# A nanobody against a helical face of Uba4

A tyrosine, aromatic yet able to hydrogen-bond, stands out on a helical face of the adenylyltransferase and sulfurtransferase Uba4 from Notothenioidei.

Target sequence, possibly a single domain: MAGDKEKPESSAKLAEEEEMLGELKRERSGAQSAFTRKANILTRTANSSTEEKLKAEWDKFGSEYCNFISANTDYIEALSEADTENSRQQANNVGKMAEDCNQRFAEVEQEVKSFSGPDSLCLN

Starting nanobody: QVKLQQSGGGLVQPGGSLRLSCAASESILSLSLMGWYRQAPGNQRELVATITLFDNIFYADSVKGRFTISRDNAKNTVYLQMNNLEPGDTAVYYCNLQYVDDDDELLLYWGQGTQVTVSS

All structures and effects here are computed predictions, and none has been confirmed by experiment. Numbering is sequential along each chain. Each design is compared with its parent, the best nanobody so far, and its substitutions carry forward only if it replaces that parent.

## The CDR loops across the helices

Q: Binder Thr52 rests on target Tyr65, Asp104 pairs with target Lys96, and Leu106 contacts target Ile76, Ala91 and Gly95. What does Thr52Asp + Asp104Glu + Leu106Phe do?

A: Predicted affinity is much lower. Glu104 keeps the salt bridge and Phe106 still reaches Ile76, but Asp52 only grazes Tyr65, and binder Asn56 loses its hydrogen bond to target Glu109. Burying a charge at 52 may be costly.

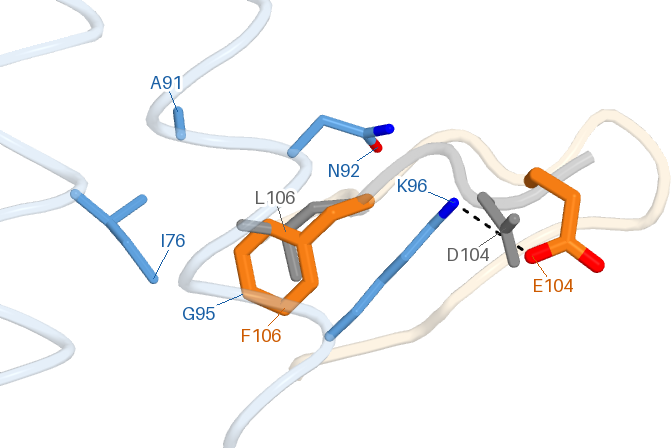
Leu106Phe and Asp104Glu near target Ile76 and Lys96, with old side chains gray, new ones orange and target residues blue. In every panel, a dashed line is a polar contact in that particular model; the text goes by what most predictions agree on, which may be fewer bonds.

Q: Binder Leu33 touches target Ile69, while Phe58 covers target Gly62, Tyr65, Cys66 and Phe105, a patch that binder Thr50 skims. How does Leu33Phe + Thr50Ala + Phe58Ile fare?

A: It is expected to be a much weaker binder. No reliable binding position emerges, leaving the cause open.

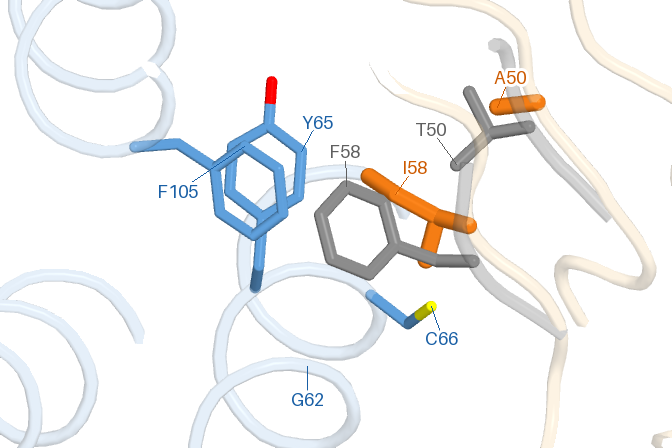
Phe58Ile and Thr50Ala beside target Tyr65, Cys66 and Phe105.

Q: Binder Asn56 hydrogen-bonds to target Glu109, and Val100 lies against target Glu99. What follows from Asn56Tyr + Val100Thr?

A: The predicted effect is strongly negative. Tyr56 keeps the bond and adds target Phe105 and Ala106, and Thr100 bonds to Glu99, though binder Phe54 loses target Gln103. These contacts hardly explain the drop.

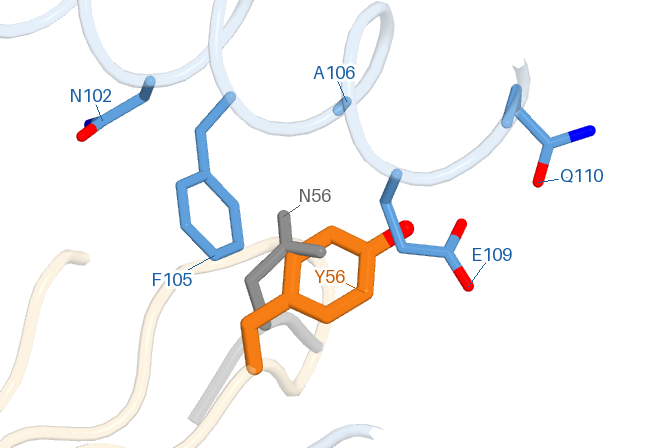
Asn56Tyr near target Phe105, Ala106 and Glu109.

Q: Binder Phe58 covers the target's Tyr65 patch, Val100 meets target Glu99, and Glu105 grazes target Asn92. What about Phe58Thr + Val100Asn + Glu105Tyr?

A: This is expected to hurt greatly. The complex is uncertain, but making two nonpolar contacts polar could contribute.

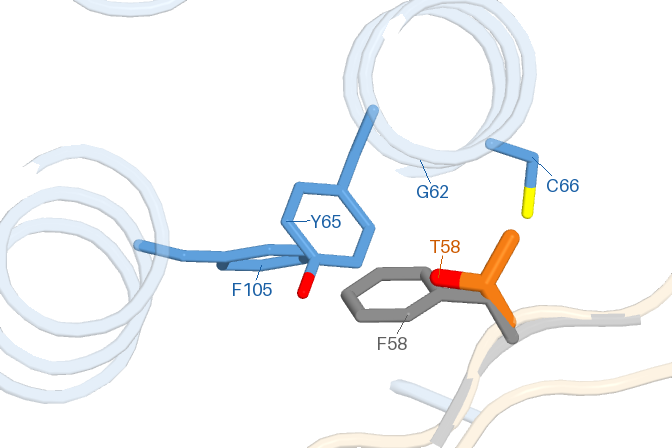
Phe58Thr, overlaid on the parent's pose, near target Tyr65 and Phe105.

Q: Leu33Met + Thr50Ser + Glu105Asp alters the contact with target Ile69 and marginal ones with target Tyr65, Cys66 and Asn92. What happens?

A: Predicted affinity is far lower, with no dependable pose. Even conservative substitutions may disturb the fit.

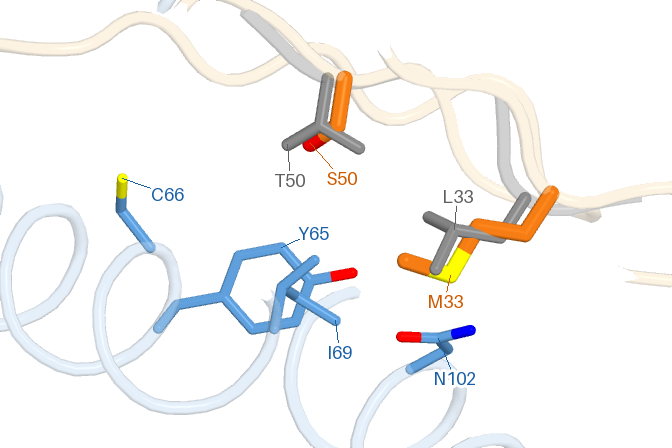
Leu33Met and Thr50Ser near target Tyr65, Cys66 and Ile69.

## The target's isoleucines and their surroundings

Q: Binder Leu33 and Leu108 sit on target Ile69 and Ile76, respectively. What is the effect of Leu33Tyr + Leu108His?

A: A much weaker binder is expected, and its placement is unclear. Polar rings may suit these aliphatic partners poorly.

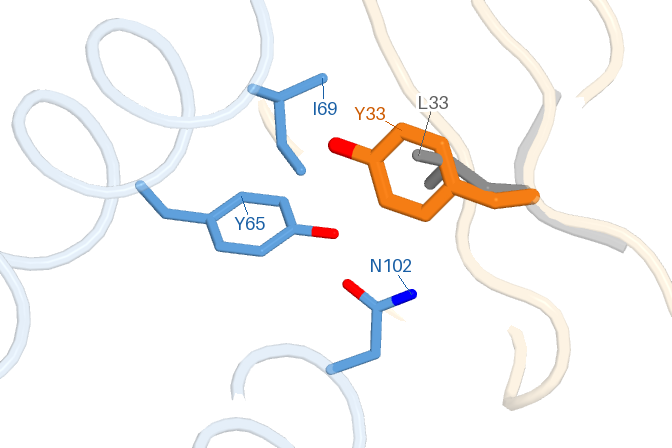
Leu33Tyr, superimposed on the parent's pose, near target Tyr65 and Ile69.

Q: Binder Phe58, Asp104 and Leu106 engage the target around Tyr65, Lys96 and Ile76, respectively. How does Phe58Met + Asp104Phe + Leu106Gln compare?

A: Its predicted effect is sharply negative. Without a trustworthy structure, no single substitution can be blamed.

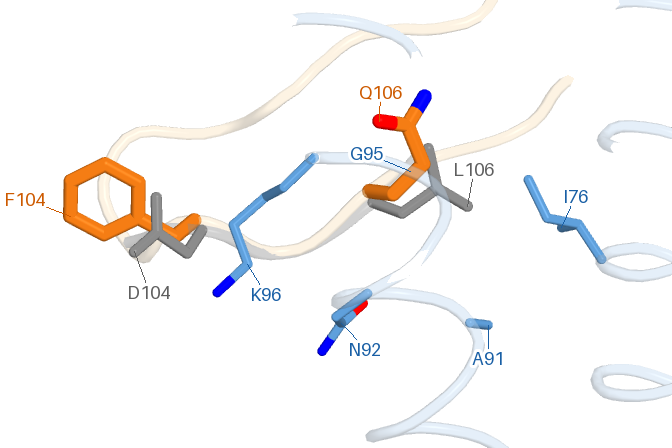
Leu106Gln and Asp104Phe, placed on the parent's pose, near target Ile76 and Lys96.

Q: Binder Phe54 lies across target Asn102, Gln103 and Ala106. What does Leu33Trp + Phe54Leu + Asp104Gln do, given that it also changes the partners of target Ile69 and Lys96?

A: It is expected to hurt badly, and the nanobody finds no settled position. Tryptophan may fit leucine's space poorly, though its effect is not isolated.

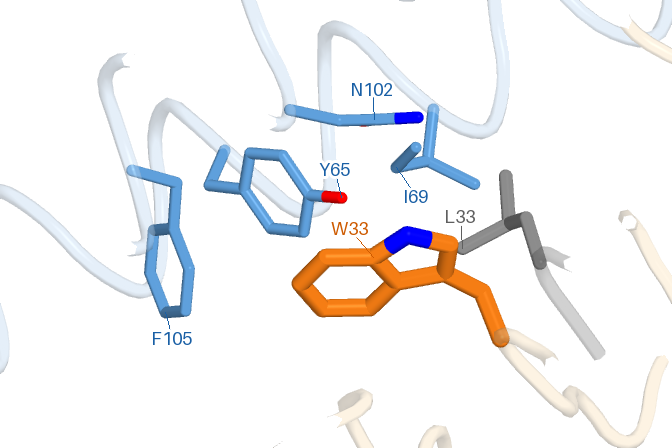
Leu33Trp near target Tyr65, Ile69 and Asn102.

Q: What if Leu33Ile + Phe54Val changes just the residues on target Ile69 and the Asn102 patch?

A: Predicted affinity is again much lower, and the pose is unreliable. Both side chains stay nonpolar, suggesting that shape matters at one or both positions.

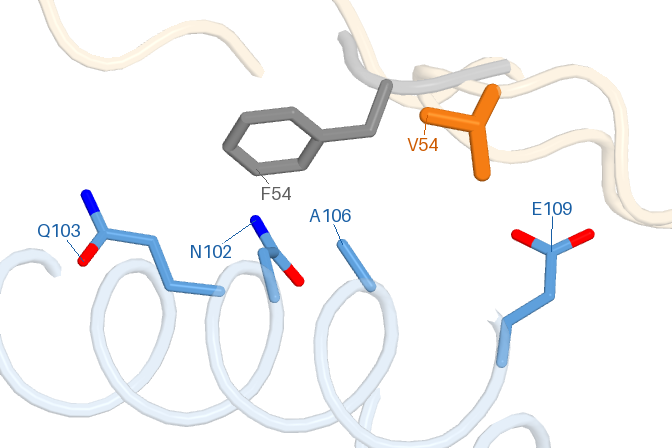
Phe54Val beside target Asn102, Gln103 and Ala106.

## The CDR3 and CDR2 flanks

Q: Binder Val100 touches target Glu99, and Asp104 pairs with target Lys96. What comes of Val100Arg + Asp104Pro?

A: The predicted effect is negative. Arg100 forms a salt bridge with Glu99, but the Lys96 bridge disappears. Both new residues bond to target Asn92, while binder Leu106 loses its backbone bond there and Phe54 leaves target Ala106. Proline may reshape the loop.

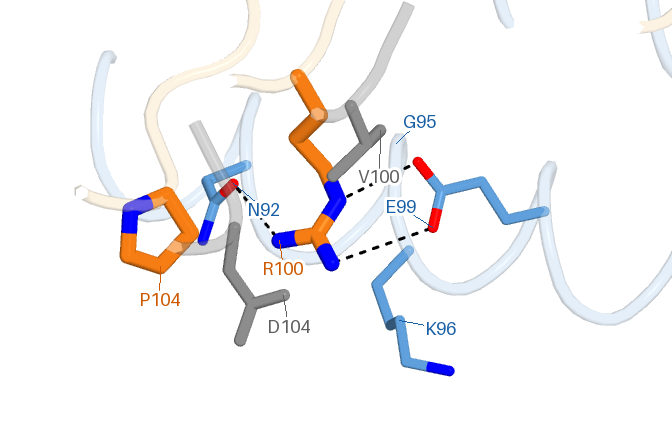
Val100Arg and Asp104Pro near target Asn92, Lys96 and Glu99.

Q: Binder Phe54 covers the target's Asn102 patch, Asn56 bonds to target Glu109, and Ile57 brushes target Asn124. How does Phe54Tyr + Asn56Ser + Ile57Thr fare?

A: It is expected to be a stronger binder and becomes the parent. Tyr54 keeps the ring's contacts, Ser56 retains the bond while adding target Phe105, and Thr57 grazes Phe105. The smaller serine may allow a closer fit.

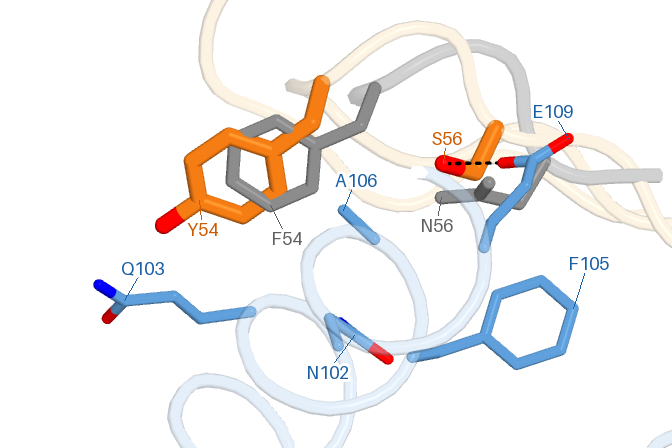
Phe54Tyr and Asn56Ser near target Asn102, Phe105 and Glu109.

Q: Binder Gln98 hydrogen-bonds to target Thr73, and Leu106 contacts target Ile76, Ala91 and Gly95. What does Gln98Ser + Leu106Gln do?

A: Predicted affinity is lower. Ser98 makes no lasting contact and Gln106 loses Gly95, although some contacts appear elsewhere. Serine is probably too short, and glutamine may be too polar.

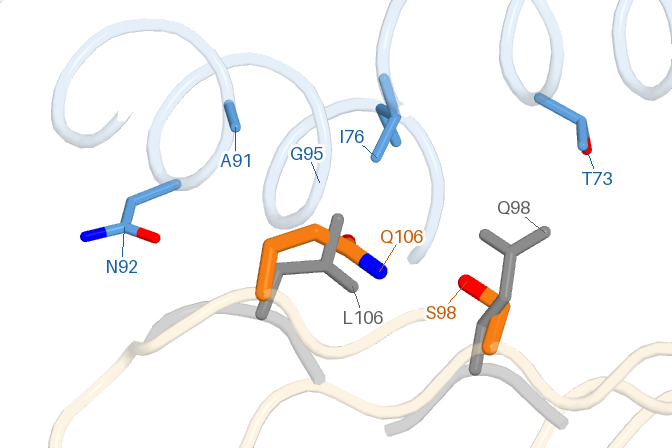
Leu106Gln and Gln98Ser near target Thr73, Ile76 and Gly95.

Q: Binder Tyr59 rests on target Asn124, and Asp104 pairs with target Lys96. What about Tyr59Phe + Asp104Leu?

A: The pair is expected to hurt. Phe59 keeps its contact, while Leu104 trades the salt bridge for contact with target Glu99, plausibly a poor partner for leucine.

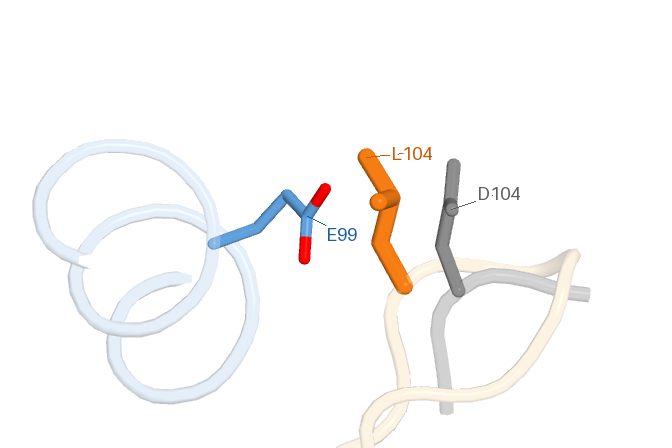
Asp104Leu near target Glu99, with the parent overlaid on the new pose.

Q: Binder Tyr54 spans target Asn102, Gln103 and Ala106, and Ser56 meets target Phe105 and Glu109. What follows from Tyr54Trp + Ser56Lys?

A: A far weaker binder is expected. Trp54 retains only Asn102. Lys56 forms a salt bridge with Glu109 but approaches target Lys113, so repulsion and lost packing may outweigh that gain.

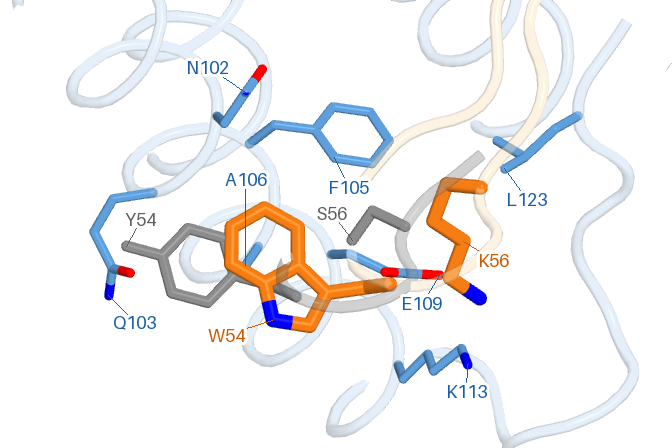
Ser56Lys and Tyr54Trp near target Asn102, Glu109 and Lys113.

## Around target Tyr65

Q: In this parent, binder Thr52 touches target Asn102, and Glu105 grazes target Asn92. What is the effect of Thr52Asn + Glu105Ile?

A: The predicted effect is positive, making this the parent. Asn52 hydrogen-bonds to target Tyr65 and the Asn102 backbone, while binder Phe58 loses Tyr65. Ile105 remains peripheral, so the new bonds are the likelier cause, though neither substitution is tested alone.

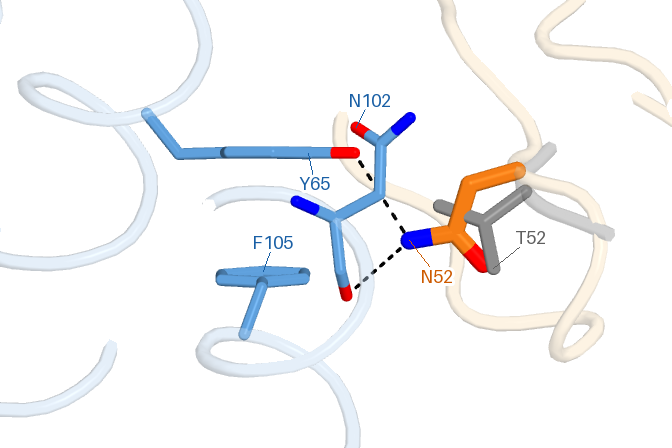
Thr52Asn among target Tyr65, Asn102 and Phe105.

Q: Binder Phe58 now covers target Asp59, Gly62, Ser63, Cys66 and Phe105. Val100 touches target Gly95, and Leu106 target Ile76, Ala91 and Gly95. How does Phe58Ala + Val100Phe + Leu106Tyr compare?

A: Predicted affinity is higher, and all three are kept. Ala58 meets target Gly62, Tyr65 and Phe105, Phe100 spans target Gly95, Lys96 and Glu99, and Tyr106 lies on target Ile76, Asn92 and Gly95. Binder Asp61 gains a bond to target Ser63, while salt bridges to target Asp59 and Lys96 vanish. Less bulk in CDR2 and more in CDR3 may seat the nanobody better.

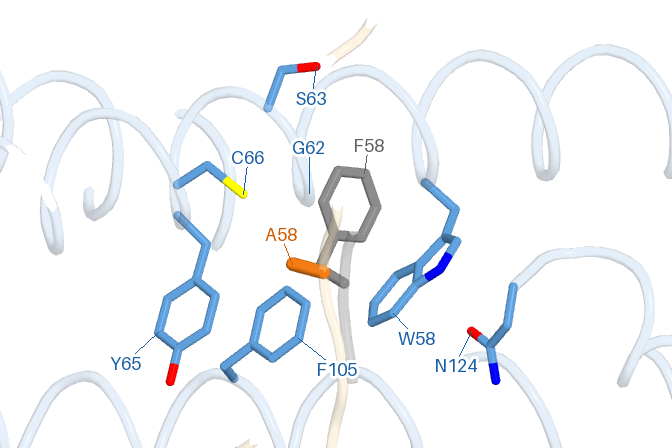
Phe58Ala near target Gly62, Tyr65 and Phe105.

## The whole interface

This last design is the best overall, with much higher predicted affinity than the start.

Final sequence: QVKLQQSGGGLVQPGGSLRLSCAASESILSLSLMGWYRQAPGNQRELVATINLYDSTAYADSVKGRFTISRDNAKNTVYLQMNNLEPGDTAVYYCNLQYFDDDDIYLLYWGQGTQVTVSS

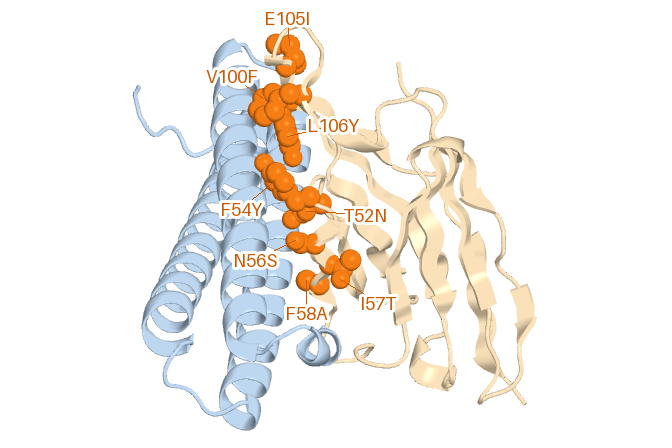
The final complex, with the target pale blue, the binder pale orange and side chains that differ from the start as orange spheres.

The predictions favor compact polar residues at binder positions 52 and 56, bonding to target Tyr65, Asn102 and Glu109, with tyrosine at 54. They also favor aromatic rings at 100 and 106 around target Gly95, in combination with alanine at 58.

The modelled interface further rests on binder Tyr37 and Gln98 bonding to target Thr73, Arg45 pairing with target Asp74 and Glu77, Trp110 meeting target Thr73 and Glu77, and leucines 33, 47 and 108 covering target Ile69 and Ile76.

Because substitutions always come in groups, the cautions are inferences. The predictions disfavor replacing binder Leu33, placing an acid at 52, using aliphatic residues or tryptophan at 54, enlarging 56, shortening 98, replacing Asp104, and putting glutamine at 106.